# A minibinder against a Micrococcaceae Mov34/MPN/PAD-1 family protein

A tryptophan on a beta strand marks this site on the target, a Mov34/MPN/PAD-1 family protein from Micrococcaceae. Around it lie further aromatic residues, isoleucines and arginines. All structures and binding outcomes here come from computer models, not measurements.

Target sequence: MRTLLTVWLAPTVWPTLTAEASRVAPRETGGVLLGWRAGQRIYITEAIGPGPHAAHGQTTFVPDADWQAERIAELYERSGRRLAYLGDWHTHPGGSPVPSEADRATLSTIAAYEPARCPRPVMGILGQPDGEEWRLQCHIFTPGTTLRRERVKRAQIIAIPSEDELQS

Starting binder, 84 residues: LISLYILNIDVDDDDDDDDNELDELFLEFLIEFLKARDEGDPPSLDDIEKSLYNAFKEQIKDDDDEDVKEEIEQFVRFLKLLYR

Predicted starting complex, target first:
């Protein structure tokens, strides 16, 4: 059976990602993706940014972990305890949204980190390959089987537009 | 219809499966739901859930499938986020 992975973004997610990405460009930023899974579908319903005390460099990014944890707890309670950690997102300002070798290693590390309980983490990467428009790729760690080695697989993305964007 | 920000389609000819067809059905229902909501008369989530399952059985696989019922329920849960 062919496994096609599809990521559905709630209407607030894309604007949240691009606003934060643009706020600090050309420096890197990032955060956390939350939502749920059903079959081969991943519903990203919340994106959490870096926090007010994050450190942003051109090649480095350190999130405000305490702020993020508090924000996750708030969203978890508002959802009726139905959100899950899905993975991370970050930016490649002026660059490609394709994951680097370091990004692939991060995905593998997250997958192996038992406390995260996320063996198939998503990585969202916002790039600017044409220098202006943000483009998103989502990649998912796919564990190996007897017949296939582990790999990072690009997902199909369906982003739900806001009400205003449906009119344009 | 291609007003979505990002649509990445992996076009491999030997990749046809039920999950792709279900995603296309979900997208069709989403588009019609958004149109109806913008006109001020969105259908009930219960009606959407029933219509989606009937459409799945008619258009994709005429079979009782508890996994698909769960996937439809989670998609309808996702649509609930679009109510304001």
């Amino acid at each position: 059976m062919r496994t096609l992975l599809t990521v559905w973004l709630a209407p607030t997610v894309w604007p949240t990602l691009t606003a934060e990405a643009s706020r600090v460009a050309p420096r890197e930023t990032g955060g956390v993706l939350l939502g749920w899974r059903a079959g081969q579908r991943i519903y990203i319903t919340e994106a959490i940014g870096p926090g007010p005390h994050a450190a942003h460099g051109q090649t480095t990014f350190v999130p405000d972990a305490d702020w993020q944890a508090e924000r996750i707890a708030e969203l978890y309670e508002r959802s009726g305890r139905r959100l899950a950690y899905l993975g991370d997102w970050h930016t490649h300002p002026g660059g490609s949204p394709v994951p680097s070798e370091a990004d692939r290693a991060t995905l593998s590390t997250i997958a192996a980190y038992e406390p995260a309980r996320c063996p198939r983490p998503v990585m969202g990467i916002l790039g600017q390959p044409d220098g202006e428009e943000w483009r998103l790729q989502c990649h998912i760690f796919t564990p190996g089987t007897t017949l296939r080695r582990e790999r990072v697989k690009r997902a199909q993305i369906i982003a739900i537009p806001s009400e205003d964007e449906l009119q344009s | 219809l291609i007003s979505l920000y990002i649509l990445n389609i992996d076009v491999d000819d030997d990749d046809d499966d039920d999950d792709n067809e279900l995603d296309e059905l979900f997208l069709e229902f989403l588009i019609e739901f958004l149109k109806a909501r913008d006109e001020g008369d969105p259908p009930s989530l219960d009606d959407i859930e029933k219509s989606l399952y009937n459409a799945f059985k008619e258009q994709i696989k005429d079979d009782d499938d508890e996994d698909v019922k769960e996937e439809i329920e989670q998609f309808v849960r996702f649509l609930k986020l679009l109510y304001r």

The binder rests mainly on helices 2 and 4, with its Phe26, Phe75 and Phe78 gathered around that tryptophan, target Trp8. Each candidate makes swaps in the incumbent, the best binder so far, and is compared with it.

## The arginines and the aromatic patch

Annotation for Asp19→Gln, Glu71→Gln and Arg77→Trp: predicted to reduce affinity. Binder position 19 gives up its backbone hydrogen bond to target Arg41, and position 71 trades its salt bridge with that arginine for a hydrogen bond. Trp77 still lies against target Trp36 and Arg82, but the pose shifts. Weaker pairing with Arg41 may contribute, though the swaps cannot be separated. The starting binder remains the incumbent.

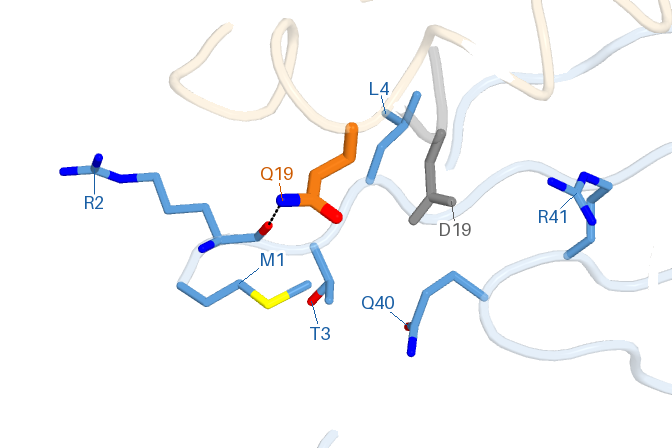
Asp19→Gln near target Thr3, Gln40 and Arg41, with the old side chain gray, the new one orange and target residues blue. In every panel, a dashed line is a polar contact in that particular model; a bond that most other predictions lack is treated as absent in the text.

Asp17→Gln with Phe78→Leu has a positive predicted binding outlook. Binder position 17 makes no lasting contact in either form. On helix 4, Leu78 keeps the phenylalanine's contacts with target Trp8, Ala10, Tyr43 and Ile160 while releasing Leu9 and Thr45. Binder Gln74 gains a backbone hydrogen bond to target Trp36, so a smaller hydrophobic side chain may let the helix seat better. Both swaps carry forward.

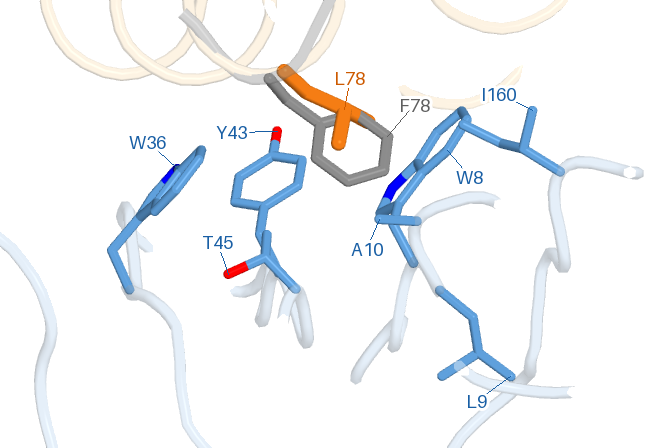
Phe78→Leu among target Trp8, Ala10, Tyr43 and Ile160.

For Leu7→Val, the computed call is no real difference. This helix 1 side chain moves from target Ile158 to Ile157, apparently exchanging one hydrophobic contact for an equivalent one. The incumbent stays.

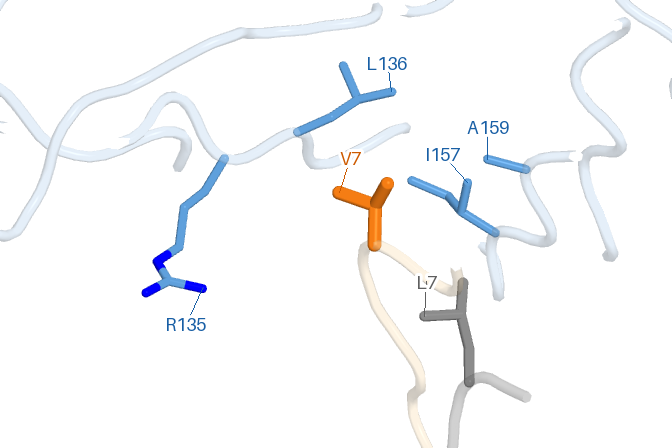
Leu7→Val near target Ile157 and Ala159, with the old binder overlaid on the new pose.

Note on Ile9→Tyr, Asp15→Glu and Leu78→Lys: predicted binding falls sharply. The model cannot place this binder reliably, so its new contacts are unknown. Binder Ile9 and Asp15 only graze the target, whereas Leu78 sits in the aromatic patch. Burying a charge there is a plausible, unisolated cause. All are dropped.

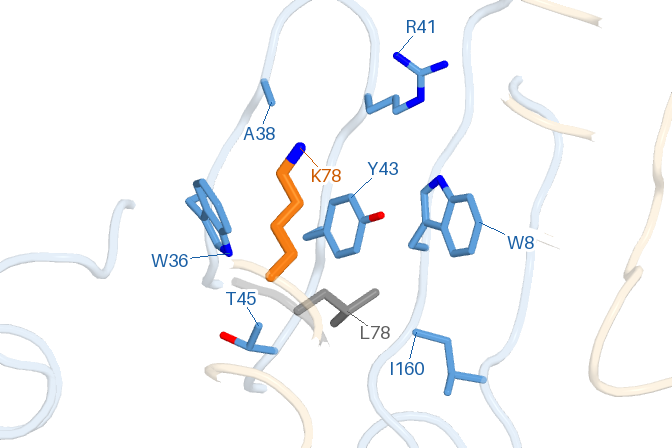
Leu78→Lys beside target Trp8, Tyr43 and Ile160.

## The rim and the face of target Trp36

Annotation for Leu1→Val and Arg37→Met: strongly affinity-reducing in the model. Binder position 1 has no stable contact before or after. Met37, on helix 2, cannot keep the arginine's salt bridge with target Glu163, and the pose moves. These contacts alone do not establish why the loss is so large. The incumbent holds.

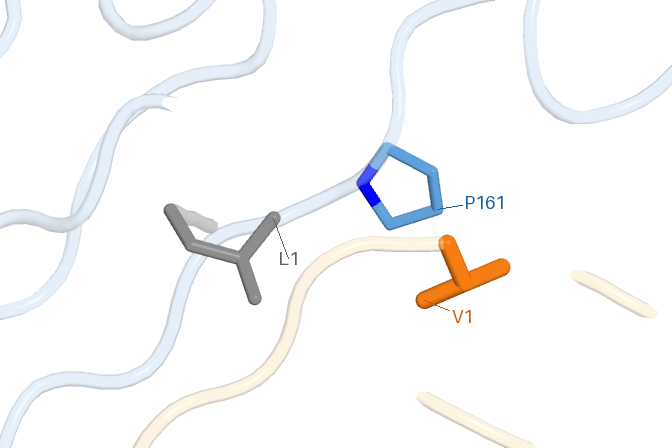
Leu1→Val near target Pro161, with the old binder overlaid on the new pose.

The predicted outlook for Arg77→Met is positive. Binder Arg77 hydrogen-bonds to the backbone of target Arg82, but also brings two positive charges close together. Methionine keeps the packing against target Trp36 and Arg82, probably gaining more from relieved repulsion than the lost bond costs. Binder Leu78 and Leu81 now reach target Trp36, while binder Gln74 loses some contact with it. This becomes the incumbent.

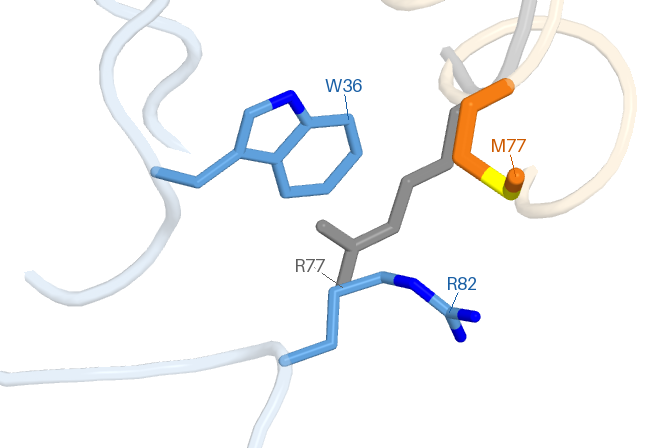
Arg77→Met against target Trp36 and Arg82.

## Helix 2 and the binder's periphery

Leu27→Tyr draws a predicted call of about the same. The ring presses against target Trp8 and Ile158, which leucine only brushes, and binder Ile31 reaches target Pro161. Binder Leu7 leaves target Ile157, perhaps offsetting the gain. The swap is not kept.

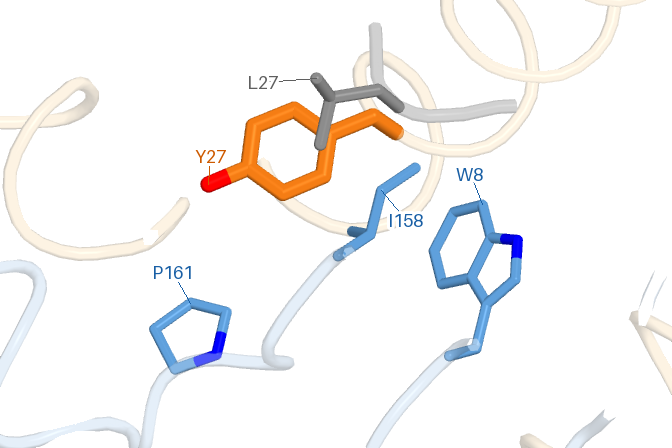
Leu27→Tyr beside target Trp8, Ile158 and Pro161.

Note on Arg37→Lys: modelled binding stays put, as does the incumbent. Lysine keeps the charge but loses the salt bridge to target Glu163. That bridge therefore seems dispensable, and its loss is unlikely to explain the earlier Met37 candidate by itself.

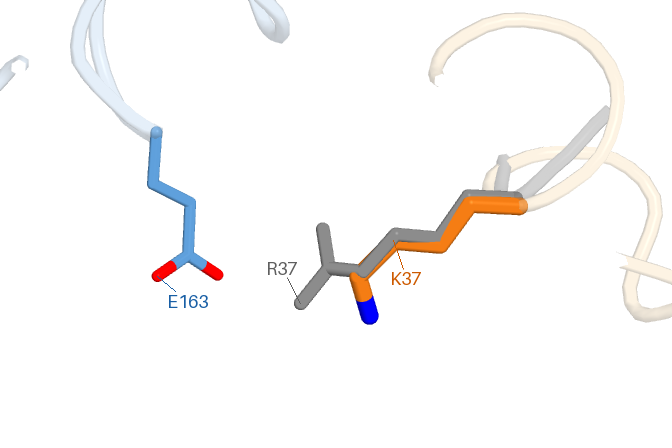
Arg37→Lys near target Glu163.

Annotation for Asp15→Lys: predicted to be affinity-neutral. The binder's aspartate skims the target's N-terminus, while lysine rests on target Leu4. Tolerance of a charge reversal suggests little electrostatic demand here. The incumbent is unchanged.

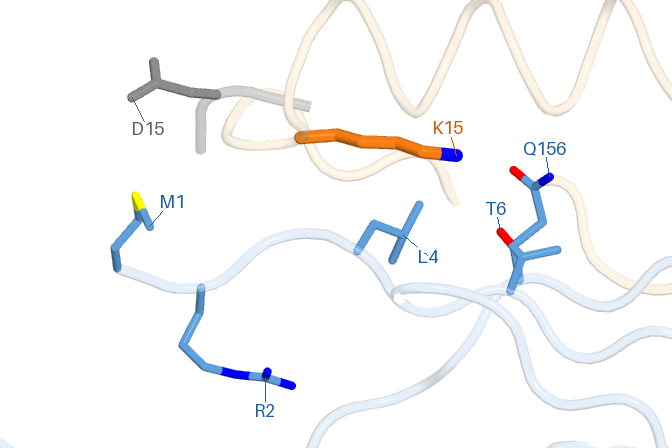
Asp15→Lys near target Met1, Arg2 and Leu4.

For Leu1→Phe, the expected binding outlook is neutral. Either side chain only grazes target Ser168 at the chain's end, which probably offers a ring little surface to cover. The swap is set aside.

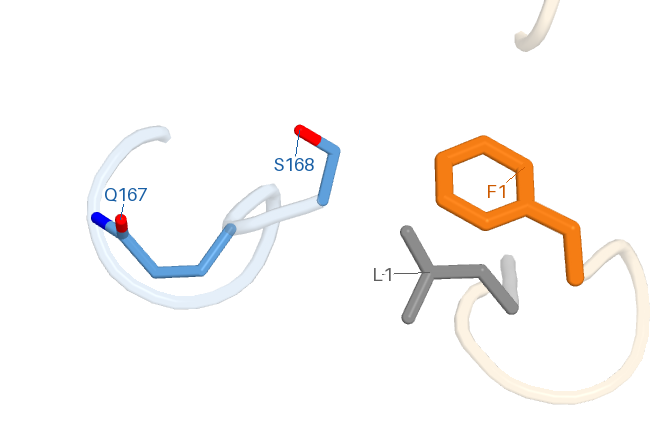
Leu1→Phe near target Gln167 and Ser168.

## Across helices 1, 2 and 4

Asp10→Asn with Met77→Arg is called worse by the prediction. Binder position 10 loses its salt bridge with target Arg154. Arg77 restores both the backbone hydrogen bond and the like-charge encounter with target Arg82, while binder Leu78 and Leu81 leave target Trp36. This agrees with the earlier preference for methionine, though Asn10 may share the cost. Neither is kept.

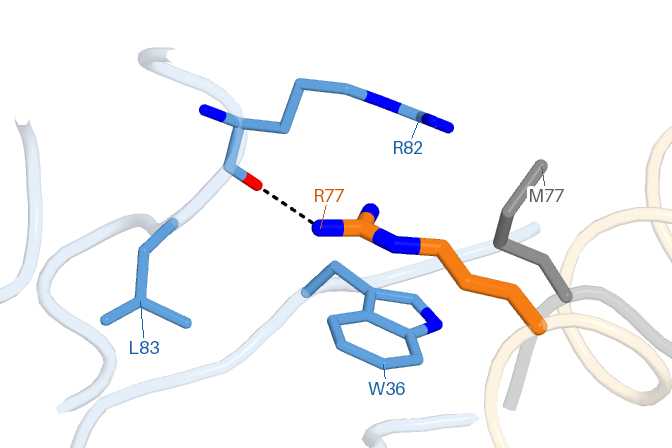
Met77→Arg beside target Trp36 and Arg82.

Note on Ile9→Met, Leu27→Ser and Leu30→Ile: predicted binding holds level. Binder Ile30 covers target Ile160 as leucine does, while Met9 and Ser27 make only glancing contact. Binder Asp23 gains a hydrogen bond to target Trp8. With serine tolerated in this combination, position 27 does not appear to need bulk. The incumbent remains.

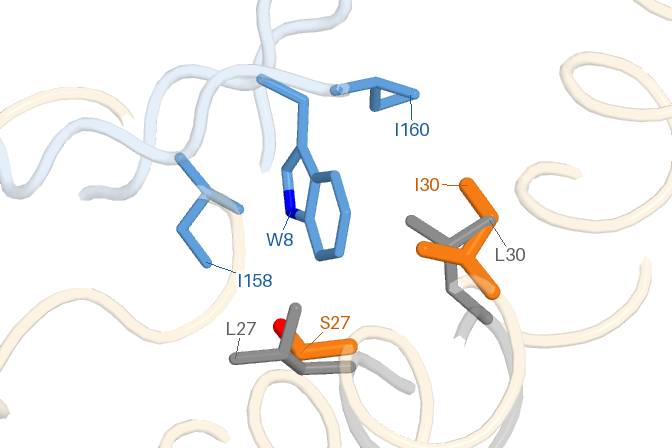
Leu30→Ile and Leu27→Ser near target Trp8, Ile158 and Ile160.

Annotation for Tyr5→Asp, Phe26→Gln and Met77→Arg: a large predicted loss of affinity. Binder position 5 loses its backbone pairing with target Ala159 and its packing on Pro161. Gln26 still touches target Trp8 and hydrogen-bonds to Tyr43, but leaves Arg41. The like charge returns beside target Arg82, and the pose shifts. Losing aromatic packing may compound that repulsion. All are discarded.

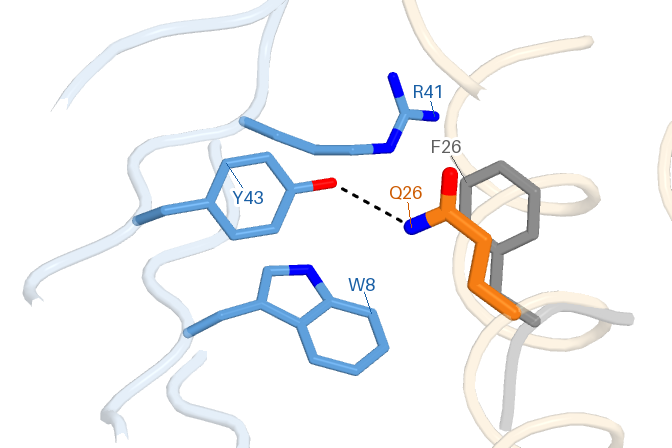
Phe26→Gln among target Trp8, Arg41 and Tyr43.

Ser3→Pro, Leu27→Tyr and Leu81→Val have a favorable predicted outlook. Binder position 3 stays clear of the target. Tyr27 spans target Trp8, Ile158 and Pro161, while Val81 keeps target Trp36 and releases Thr45. Binder Asp38 approaches the like charge of target Glu163. Since Tyr27 alone is neutral, the gain presumably needs one or both companion swaps, perhaps through a better fit between the helices and the target. All enter the incumbent.

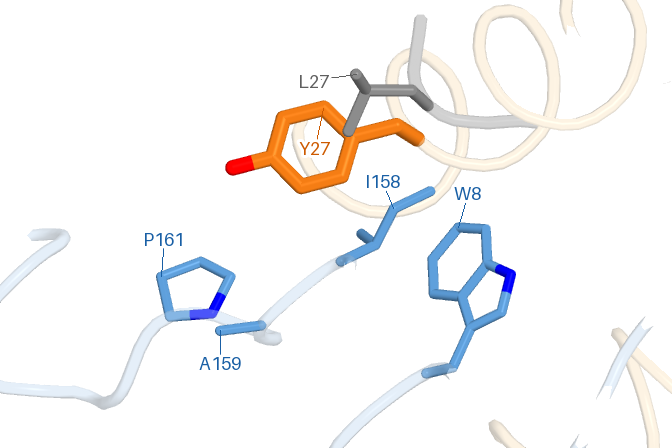
Leu27→Tyr against target Trp8, Ile158 and Pro161.

For Leu34→Phe, Glu71→Ser and Gln74→Leu, the computed call is far worse. No dependable pose emerges. In the incumbent, Leu34 covers target Leu166, Glu71 pairs with target Arg41, and Gln74 hydrogen-bonds to target Trp36 and Arg82. Serine cannot form that salt bridge, leucine lacks hydrogen-bonding side-chain groups, and phenylalanine may crowd its neighbors. Their shares are unresolved, and none is kept.

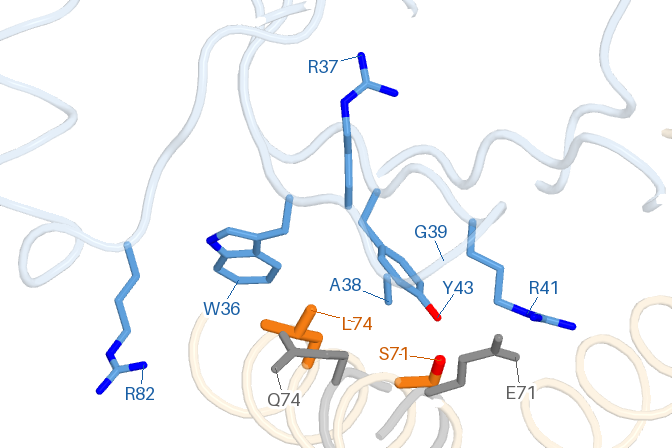
Gln74→Leu and Glu71→Ser near target Trp36, Ala38, Arg41 and Arg82.

## The resulting interface

The best design carries Ser3→Pro, Asp17→Gln, Leu27→Tyr, Arg77→Met, Phe78→Leu and Leu81→Val. Its predicted binding is far better than the start's, and its interface is modelled with confidence.

Final binder: LIPLYILNIDVDDDDDQDDNELDELFYEFLIEFLKARDEGDPPSLDDIEKSLYNAFKEQIKDDDDEDVKEEIEQFVMLLKVLYR

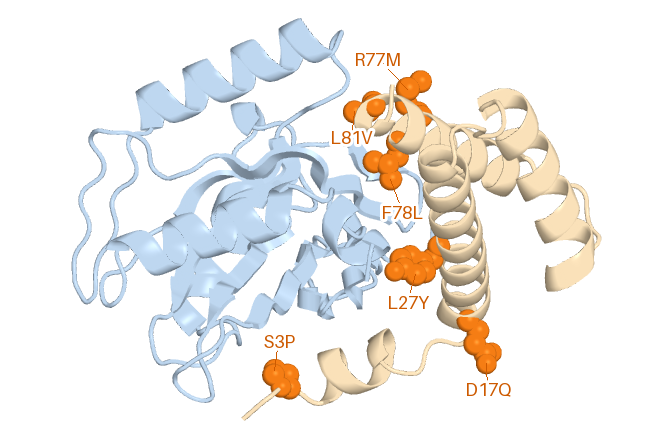
The final complex, with the target pale blue, the binder pale orange and side chains that differ from the start as orange spheres.

## What this target wants

The predictions favor a hydrophobic center. Binder Phe26, Tyr27 and Phe75 cover target Trp8, while Met77, Leu78 and Val81 cover target Trp36. Binder Leu30, Ile31 and Leu34 extend the patch over target Ile160, Pro161 and Leu166. The clearest single lesson is methionine over arginine at binder position 77, next to target Arg82.

Around that center, the favored design places acidic Asp23 and Glu71 against target Arg41, Asp19 against target Arg2, and hydrogen-bonding Gln74 by target Trp36 and Arg82. Binder positions 7, 15 and 27 tolerate some variation.

The predictions argue against arginine at binder position 77. More tentatively, since these swaps come only in groups, they disfavor a charge at 78, polar replacements for Tyr5 or Phe26, and removing the acid at 71 or the polar side chain at 74.